User: The target is the DUF5069 domain-containing protein from Leptospirillum.
Target sequence: MTLPLRSPRDTLGGYVILPRLIDKVRAHSRGELPEDYRPNLLRPVDPEIGLYPLDGRFLAFTELDPGELEAAILRAPDDAAVLAFVESRGRKRSKKEKEEWRRSIEEAPADEKRTAHRRRTYPTLAHRPDIGTLSPFDLIDLDEGRPLP
Starting binder, which serves as the first reference: QKPNFKTEEEEEEYLQKKIKRLIKEIKEYDPDDYEAKYYEQYLDYISDLDGLEALVRKAEKMLEAYEAAQ

Predicted structure:
Amino acid sequence: MTLPLRSPRDTLGGYVILPRLIDKVRAHSRGELPEDYRPNLLRPVDPEIGLYPLDGRFLAFTELDPGELEAAILRAPDDAAVLAFVESRGRKRSKKEKEEWRRSIEEAPADEKRTAHRRRTYPTLAHRPDIGTLSPFDLIDLDEGRPLP
Amino acid sequence: QKPNFKTEEEEEEYLQKKIKRLIKEIKEYDPDDYEAKYYEQYLDYISDLDGLEALVRKAEKMLEAYEAAQ
């Protein structure tokens, strides 16, 4: 089962990232998460250092503890049960807040330094003249062989 | 002790080299340290000097913890 992760663009309860986060936690518990994905799994944001991994952005937005979320995902019989946990234990977020949050991730273009970094991080995309205008979701989708919407 | 730098680029390069050395030392204790792997993978992502200095301090604490466990 080579990387059956949902797109970070997919939503559950209006939350981007969450379906993919669930898939990564489940894959990790089965020993099936690729090793280069492990360092980012449930990784919190670190504003002091200046690193904002996607799982951490979700955790910050919902104000959830990574260990509690991991345990809830592993106990849950399905995605609906995970969403119920997120909505009962996390900070409640309106539809407008979720949309604004999604846009804050998708609509932040890279400067020249970040563009150079993207070429090193995504070698299969390094040839693209538009790599600096792609969103983080686009980069992951293309790198994993998913078409853009 | 921090050297005197003429440019931000010189200071950035110094801090990045220092972080790489600290990460190498951490990996000599534990080659599978996921925190060290994370920072090694994303070191180029850190673009401001305050972030690099924060990572130096973090890496120093990580190394001290390994040394104390000996």
The structures and binding effects discussed here are all computed predictions, not measurements. The first variant is Tyr39Leu, in the binder's helix 2. What does it do?

Model: In the reference, Tyr39 lies against the target's Ile49 and Leu51. The mutation brings a large predicted loss of affinity, so the reference stays. The model no longer settles on a trustworthy placement, leaving no new contacts to read. Leucine is also greasy, but it is smaller and lacks the aromatic ring, which probably leaves the two target side chains poorly covered.

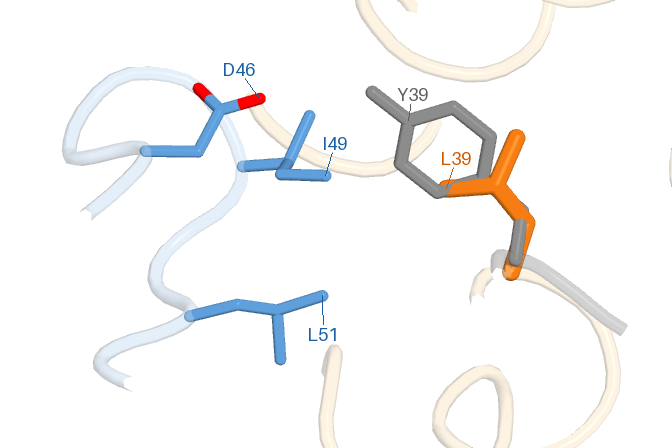
Tyr39Leu beside the target's Asp46, Ile49 and Leu51, with the old side chain gray, the new one orange and the target's residues blue. Here and below, any dashes link polar atoms that lie close in one sampled model; a bond that most other predictions lack is treated as absent in the text.

User: Next is Tyr38Ile + Asp44Glu + Ala54Ile. The first two are in helix 2, the third in helix 3.

Model: Tyr38 covers the target's Pro39, Arg43 and Leu51. Asp44 forms a salt bridge with Arg120 and also touches His117, while Ala54 sits on Glu48 and Ile49. The triple variant is expected to be a much weaker binder, and the reference is kept. Its pose is unreliable, so the contacts cannot say which mutation matters most. One plausible factor is size: isoleucine is much bulkier than the alanine it replaces at 54.

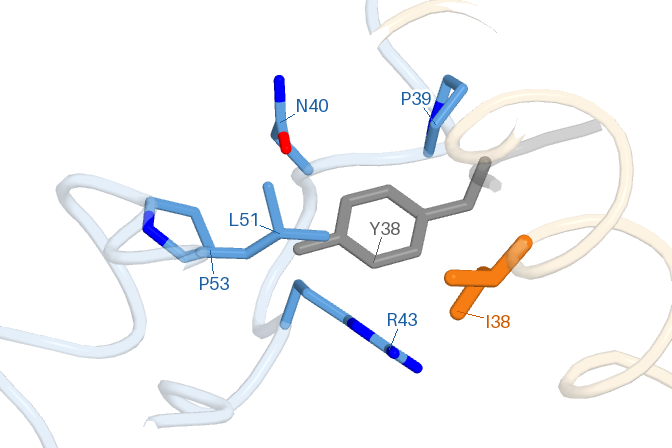
Tyr38Ile beside the target's Pro39, Asn40, Arg43, Leu51 and Pro53.

User: What about Tyr45Asn, near the end of helix 2?

Model: Tyr45 rests on the target's Arg114 and His117. Replacing it leaves the predicted affinity about level, and the reference is unchanged. Asn45 still touches His117 but no longer covers Arg114, while the binder's Lys37 picks up a salt bridge with the target's Glu35. That new charge pair may offset the lost aromatic surface.

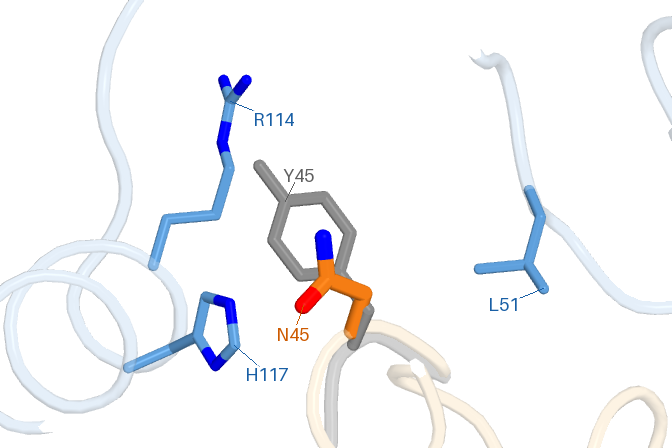
Tyr45Asn beside the target's Leu51, Arg114 and His117.

User: Then three mutations in helix 3: Asp50His + Ala54Asn + Leu55Val.

Model: Asp50 only grazes the target's Glu48. Ala54 packs against Glu48 and Ile49, and Leu55 against Ile49. Together the changes are predicted to weaken binding greatly, so they are not carried forward. Asn54 hydrogen-bonds to the backbone of Glu48, Val55 still reaches Ile49, and the binder's Lys37 and Lys58 gain salt bridges with Glu35 and Glu48. Yet Tyr39 loses its contact with Leu51. A polar asparagine and a smaller valine probably suit greasy Ile49 less well, though the three effects cannot be separated.

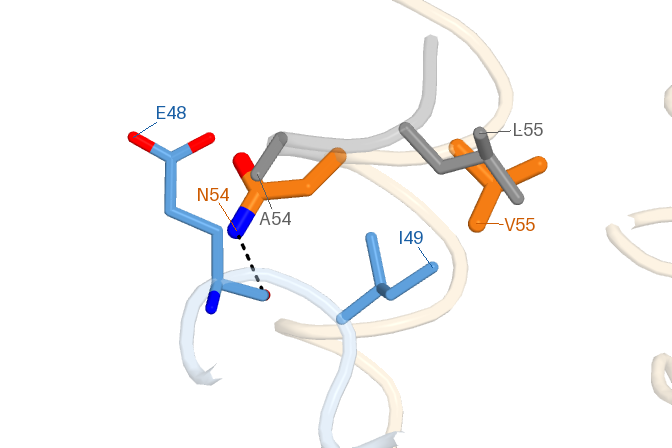
Ala54Asn and Leu55Val beside the target's Glu48 and Ile49.

User: How does Glu12Asp + Gln41Thr + Leu55Glu fare, with one mutation in each helix?

Model: Glu12, in helix 1, forms a salt bridge with the target's Lys113. Gln41 has only marginal contact with Asp36, Pro39, Asn40 and His117, and Leu55 packs on Ile49. The modelled interaction becomes far weaker, and the reference holds. No dependable pose emerges. A charged glutamate facing Ile49 is a likely contributor, but the other two mutations could share the blame.

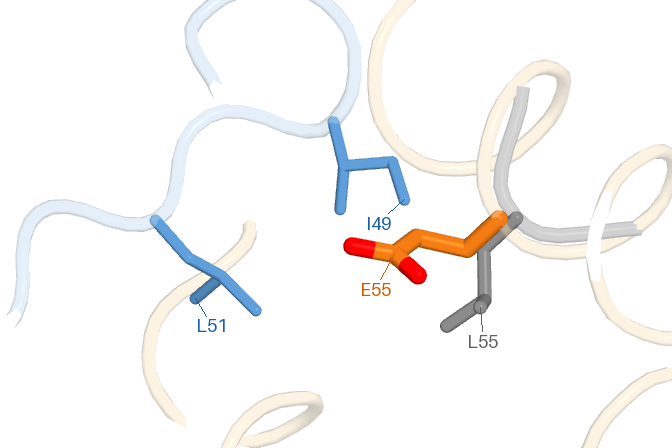
Leu55Glu, laid onto the reference's pose, beside the target's Ile49 and Leu51.

User: Consider Glu12Leu by itself.

Model: This one removes the acid that pairs with the target's Lys113. It is expected to reduce affinity, a clear loss though not among the largest, and the reference remains. Leu12 has only slight contact with Lys113, and the binder's Ala54 also loses its contact with Ile49. The simplest reading is that an uncharged side chain cannot replace the attraction between glutamate and lysine.

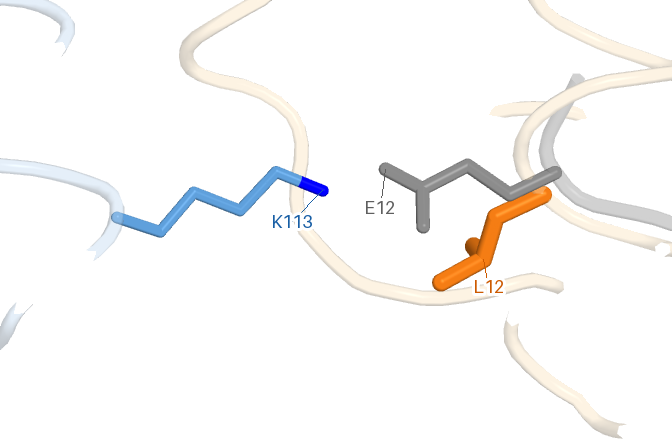
Glu12Leu beside the target's Lys113.

User: And Glu35Leu + Tyr45Ile + Ser47Glu? The first two are in helix 2, the third in the loop after it.

Model: Glu35 forms a salt bridge with the target's Arg43, Tyr45 covers Arg114 and His117, and Ser47 merely brushes Lys113. A large loss is predicted for the combination, so the reference stands. The pose is not reliable enough to show replacement contacts. Losing the negative charge opposite Arg43 may hurt, but nothing here isolates it.

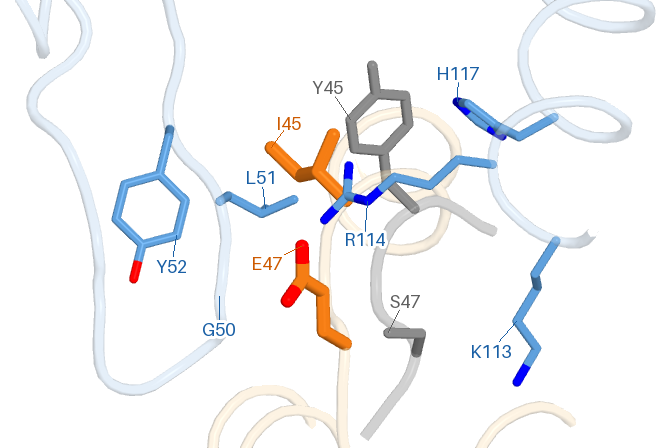
Tyr45Ile and Ser47Glu, laid onto the reference's pose, beside the target's Gly50, Leu51, Tyr52, Lys113, Arg114 and His117.

User: Another helix 2 combination is Glu35Thr + Tyr38Thr + Tyr45Asn.

Model: The old side chains are the Arg43 partner, the tyrosine over Pro39, Arg43 and Leu51, and the tyrosine on Arg114 and His117. The variant is predicted to bind far more weakly and is set aside. Thr35 keeps a hydrogen bond to Arg43, Thr38 bonds to the backbone of Pro39 and touches Leu51, and Asn45 touches His117. Lys58 gains a salt bridge with Glu48, but Tyr39 loses Leu51, and Ile46 loses both Ile49 and Leu51. Since Tyr45Asn alone is roughly neutral, the small threonines are the likelier problem, perhaps because they cover less greasy surface.

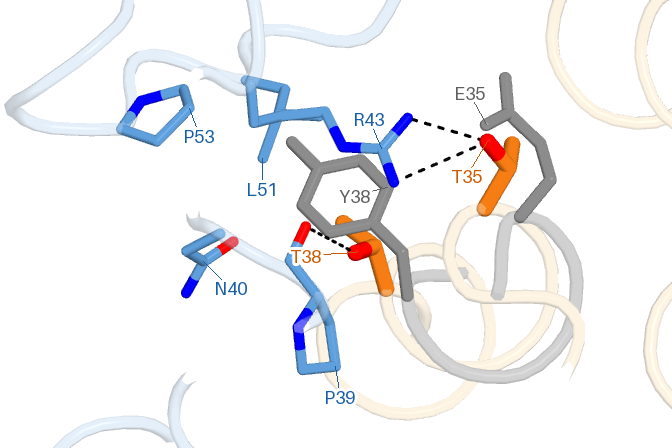
Tyr38Thr and Glu35Thr beside the target's Pro39, Asn40, Arg43, Leu51 and Pro53.

User: What does Tyr38Phe do as a single mutation?

Model: Tyr38 packs on the target's Pro39, Arg43 and Leu51, with no hydrogen bond seen from its hydroxyl. Removing that hydroxyl is expected to enhance affinity, a clear gain, so this variant becomes the new reference. Phe38 keeps all three contacts and adds Asn40 and Pro53, while Lys37 now touches Pro39. The salt bridge between the binder's Glu35 and Arg43 disappears, evidently at a tolerable cost. A purely greasy ring probably suits the prolines and leucine better.

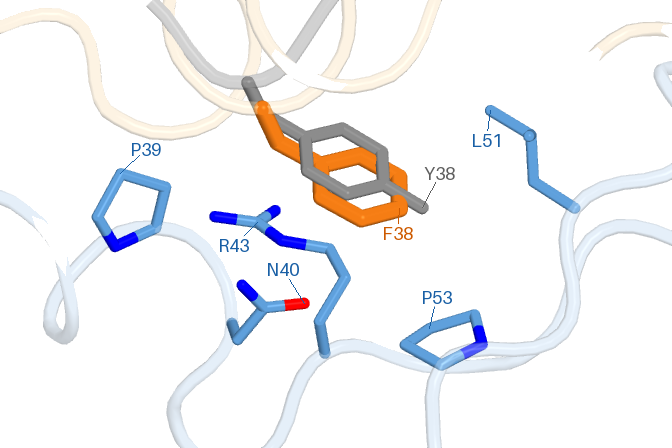
Tyr38Phe beside the target's Pro39, Asn40, Arg43, Leu51 and Pro53.

User: On that new reference, take Glu35Arg + Tyr45Phe + Asp50Asn.

Model: All three old side chains now have only light contact: Glu35 with the target's Arg43, Tyr45 with Leu51, Arg114, His117 and Thr121, and Asp50 with Glu48. The combination gives a predicted loss, and the Phe38 design stays as the reference. The new side chains touch the target just as lightly, with Phe45 no longer reaching Thr121. Lys58 gains salt bridges with Asp46 and Glu48, but Tyr39 loses Leu51 and Ala54 loses Ile49. Placing Arg35 near Arg43 sets like charges together, a possible part of the cause.

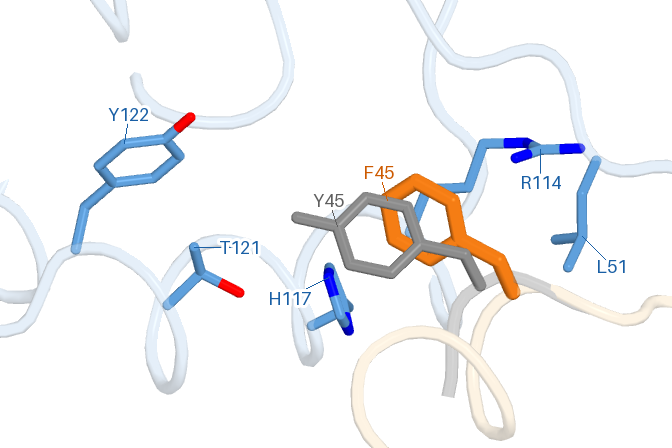
Tyr45Phe beside the target's Leu51, Arg114, His117, Thr121 and Tyr122.

User: Now Tyr45Phe + Asp50Asn + Leu55Arg.

Model: Tyr45 and Asp50 make the same light contacts as before, and Leu55 packs on the target's Ile49. Here the modelled interaction weakens severely, leaving the reference in place. There is no trustworthy pose. Arginine is long and charged, a poor match for Ile49, so Leu55Arg is a reasonable suspect, though not a proven one.

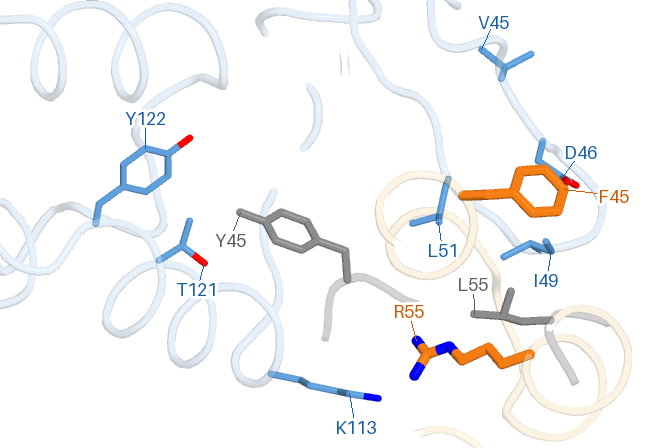
Tyr45Phe and Leu55Arg, laid onto the reference's pose, beside the target's Val45, Asp46, Ile49, Leu51, Lys113, Thr121 and Tyr122.

User: How about Gln41Arg, in the middle of helix 2?

Model: Gln41 lightly touches the target's Asp36, Pro39 and Asn40. The arginine is expected to make a weaker binder, and the reference does not change. Its side chain does gain a hydrogen bond to the backbone of Asp36, so the contacts do not explain the predicted loss.

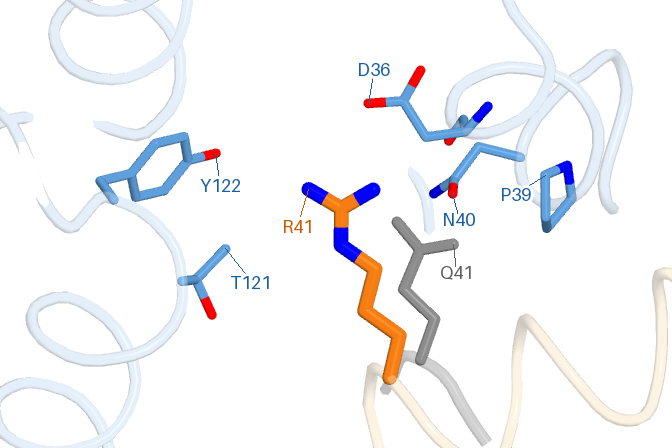
Gln41Arg beside the target's Asp36, Pro39, Asn40, Thr121 and Tyr122.

User: And the same mutation in company: Gln41Arg + Tyr45Met + Ser47Glu?

Model: Gln41 and Tyr45 have only light contacts in the reference, and Ser47 barely reaches the target's Lys113 and Arg114. This trio yields a clear predicted gain and becomes the new reference. Arg41 now forms a salt bridge with Asp36, hydrogen-bonds to Asn40 and to the backbone of Asp36, and packs on Pro39. Met45 packs on Arg114 and His117, and Lys58 pairs with Asp46. Glu47 sits near Asp111, a like charge that looks unfavorable. Because Gln41Arg alone is a predicted loss, its benefit seems to depend on one or both partners; which one is unresolved.

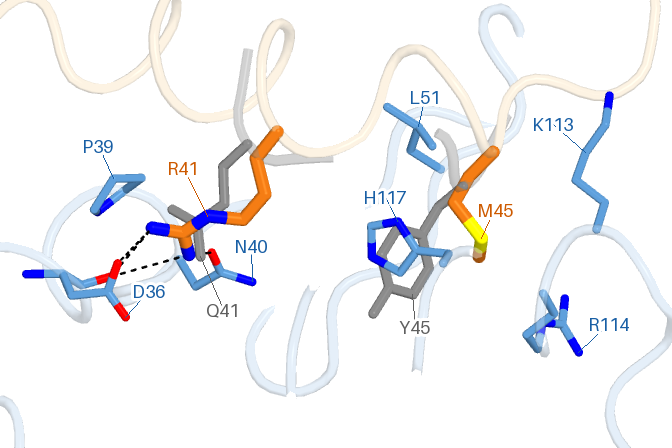
Gln41Arg and Tyr45Met beside the target's Asp36, Pro39, Asn40, Leu51, Lys113, Arg114 and His117.

User: Glu47 can be tested by reversing its charge: Glu47Lys.

Model: Glu47 lies near the target's Asp111, so a lysine might look like an improvement. Instead, a large loss is predicted, and Glu47 stays in the reference. The pose becomes unreliable. Lys113 and Arg114 are also nearby, and their positive charges may disfavor another one.

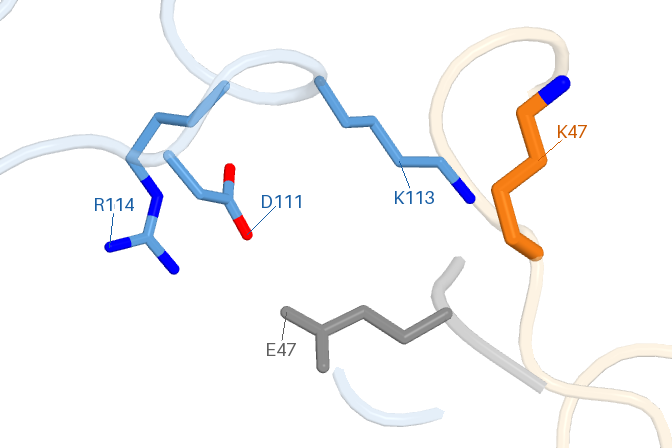
Glu47Lys, laid onto the reference's pose, beside the target's Asp111, Lys113 and Arg114.

User: What of Asp50Gln, at the start of helix 3?

Model: Asp50 has only a faint contact with the target's Glu48. Predicted affinity is essentially unchanged, so the reference is retained. Gln50 makes the same faint contact, consistent with a position that contributes little directly.

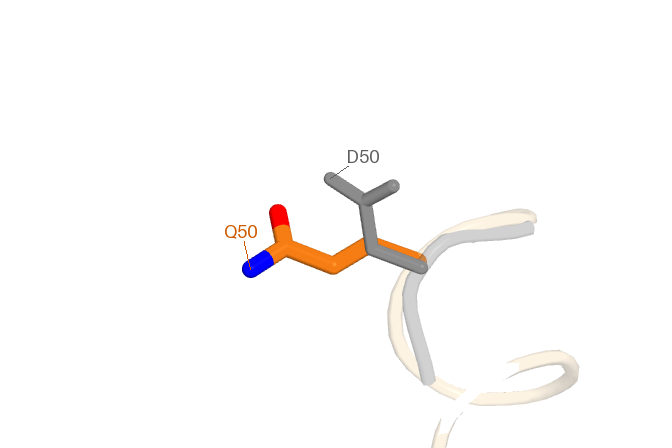
Asp50Gln, with no target residue close enough to be drawn.

User: Next, Phe38Lys + Arg41His + Leu55Met.

Model: Phe38 packs on the target's Pro39, Asn40, Arg43, Leu51 and Pro53. Arg41 holds Asp36 and Asn40, and Leu55 covers Ile49. The triple variant is expected to bind much more weakly, and none of it is kept. With no dependable pose, the shares cannot be divided. Lysine at 38 would put a positive charge near Arg43 and among greasy side chains, which probably contributes.

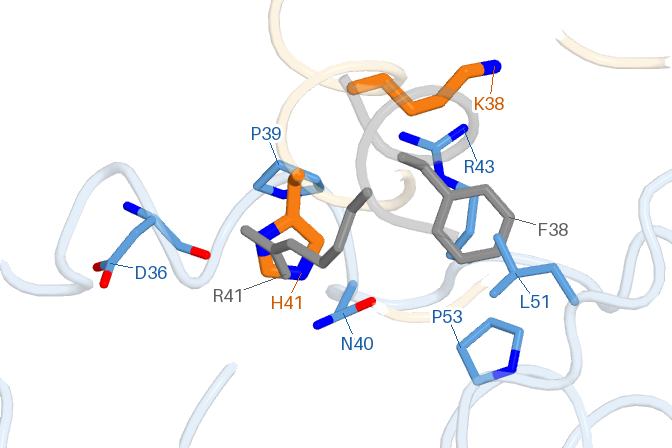
Phe38Lys and Arg41His beside the target's Asp36, Pro39, Asn40, Arg43, Leu51 and Pro53.

User: Does the opposite charge do any differently there, as Phe38Asp alone?

Model: It replaces the same phenylalanine, with the same five target neighbors. The predicted loss is again large, and Phe38 remains. The model gives no reliable new contacts. Aspartate could in principle attract Arg43, but it is small and charged, so it likely cannot replace the ring against Pro39, Leu51 and Pro53.

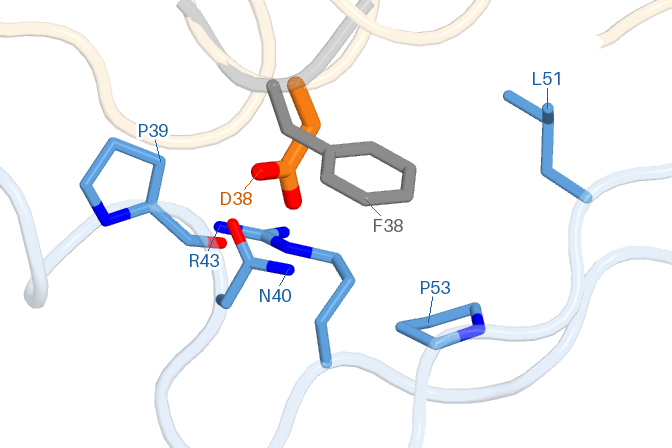
Phe38Asp, laid onto the reference's pose, beside the target's Pro39, Asn40, Arg43, Leu51 and Pro53.

User: Back at position 50, what about Asp50Leu?

Model: The old aspartate still only grazes the target's Glu48. Even so, the mutation is predicted to cost a great deal of affinity, and the reference keeps Asp50. The pose is lost, and such a faint original contact does not explain why.

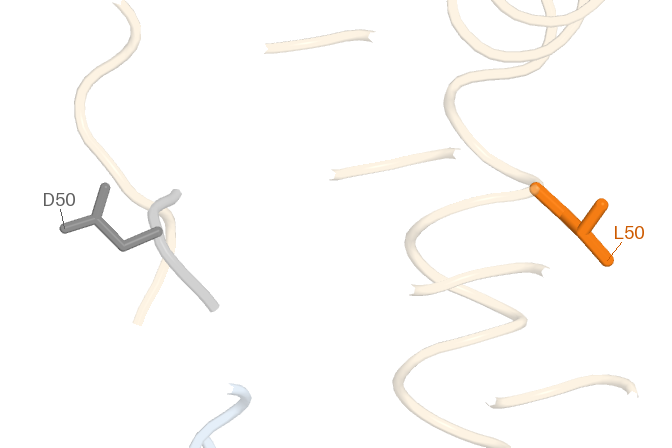
Asp50Leu, with the variant laid onto the reference's pose and no target residue close enough to be drawn.

User: And Ile46Phe, in the loop between helices 2 and 3?

Model: Ile46 packs on the target's Ile49 and Leu51, and its backbone hydrogen-bonds to Lys113. The phenylalanine variant is expected to be a far weaker binder, so Ile46 stays. No confident placement remains. Phenylalanine is also greasy, so polarity is not the issue; its larger ring may simply not fit.

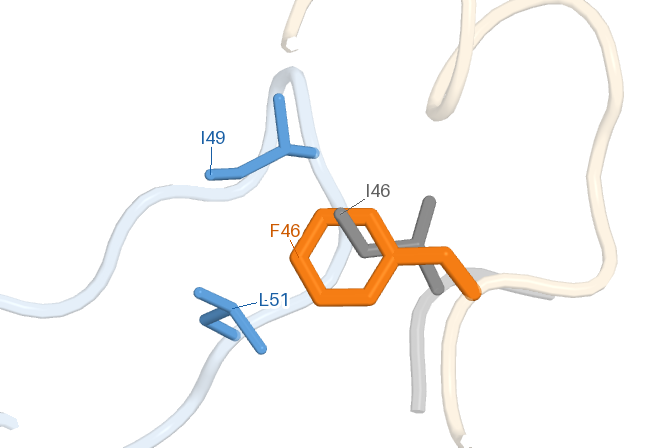
Ile46Phe beside the target's Ile49 and Leu51.

User: Which design is best overall, then, and what does this target want from a binder?

Model: The best is the reference that stands now, which differs from the start by Tyr38Phe + Gln41Arg + Tyr45Met + Ser47Glu and has a large predicted gain over it.
Final binder sequence: QKPNFKTEEEEEEYLQKKIKRLIKEIKEYDPDDYEAKFYERYLDMIEDLDGLEALVRKAEKMLEAYEAAQ

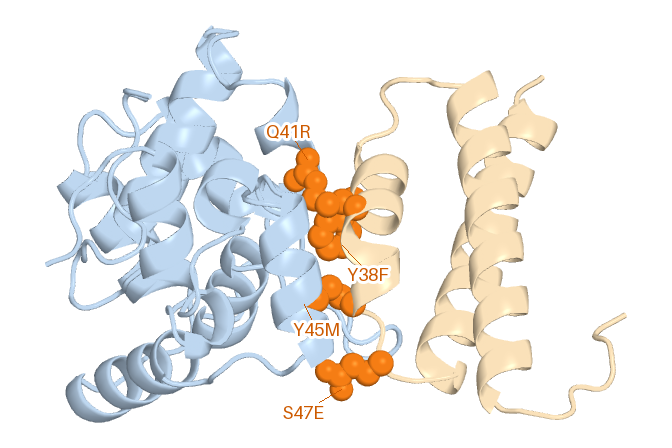
The whole final complex, with the target pale blue, the binder pale orange and the side chains that differ from the start shown as orange spheres.

User: What should a designer take from this?

Model: The predictions favor a greasy center with charged side chains around it. Position 38 wants a phenylalanine against the target's Pro39, Leu51 and Pro53: tyrosine is weaker, aspartate fails alone, and isoleucine, threonine and lysine appear only in failing combinations. Position 39 favors tyrosine over leucine, and position 46 favors isoleucine over phenylalanine. Ala54 and Leu55 both meet Ile49, and every combination that alters them loses affinity, though none isolates either residue.

Around that center, charge should match the neighbors. Glu12 suits Lys113, and leucine there is a predicted loss. Asp44 pairs with Arg120, but its only replacement comes in a failing group. Arg41 can hold Asp36, yet it helps only alongside Met45 and Glu47. Position 45 tolerates asparagine in the starting design, while methionine belongs to the improved group. At 47, glutamate is strongly favored over lysine in the final design, despite Asp111 nearby.

Position 50 accepts glutamine but not leucine, a reminder that a residue with little contact can still matter. The things to avoid are charge in the greasy center, a greasy residue in place of Glu12, and judging a mutation by its new contacts alone: Gln41Arg gains a hydrogen bond and is still predicted to bind less well by itself.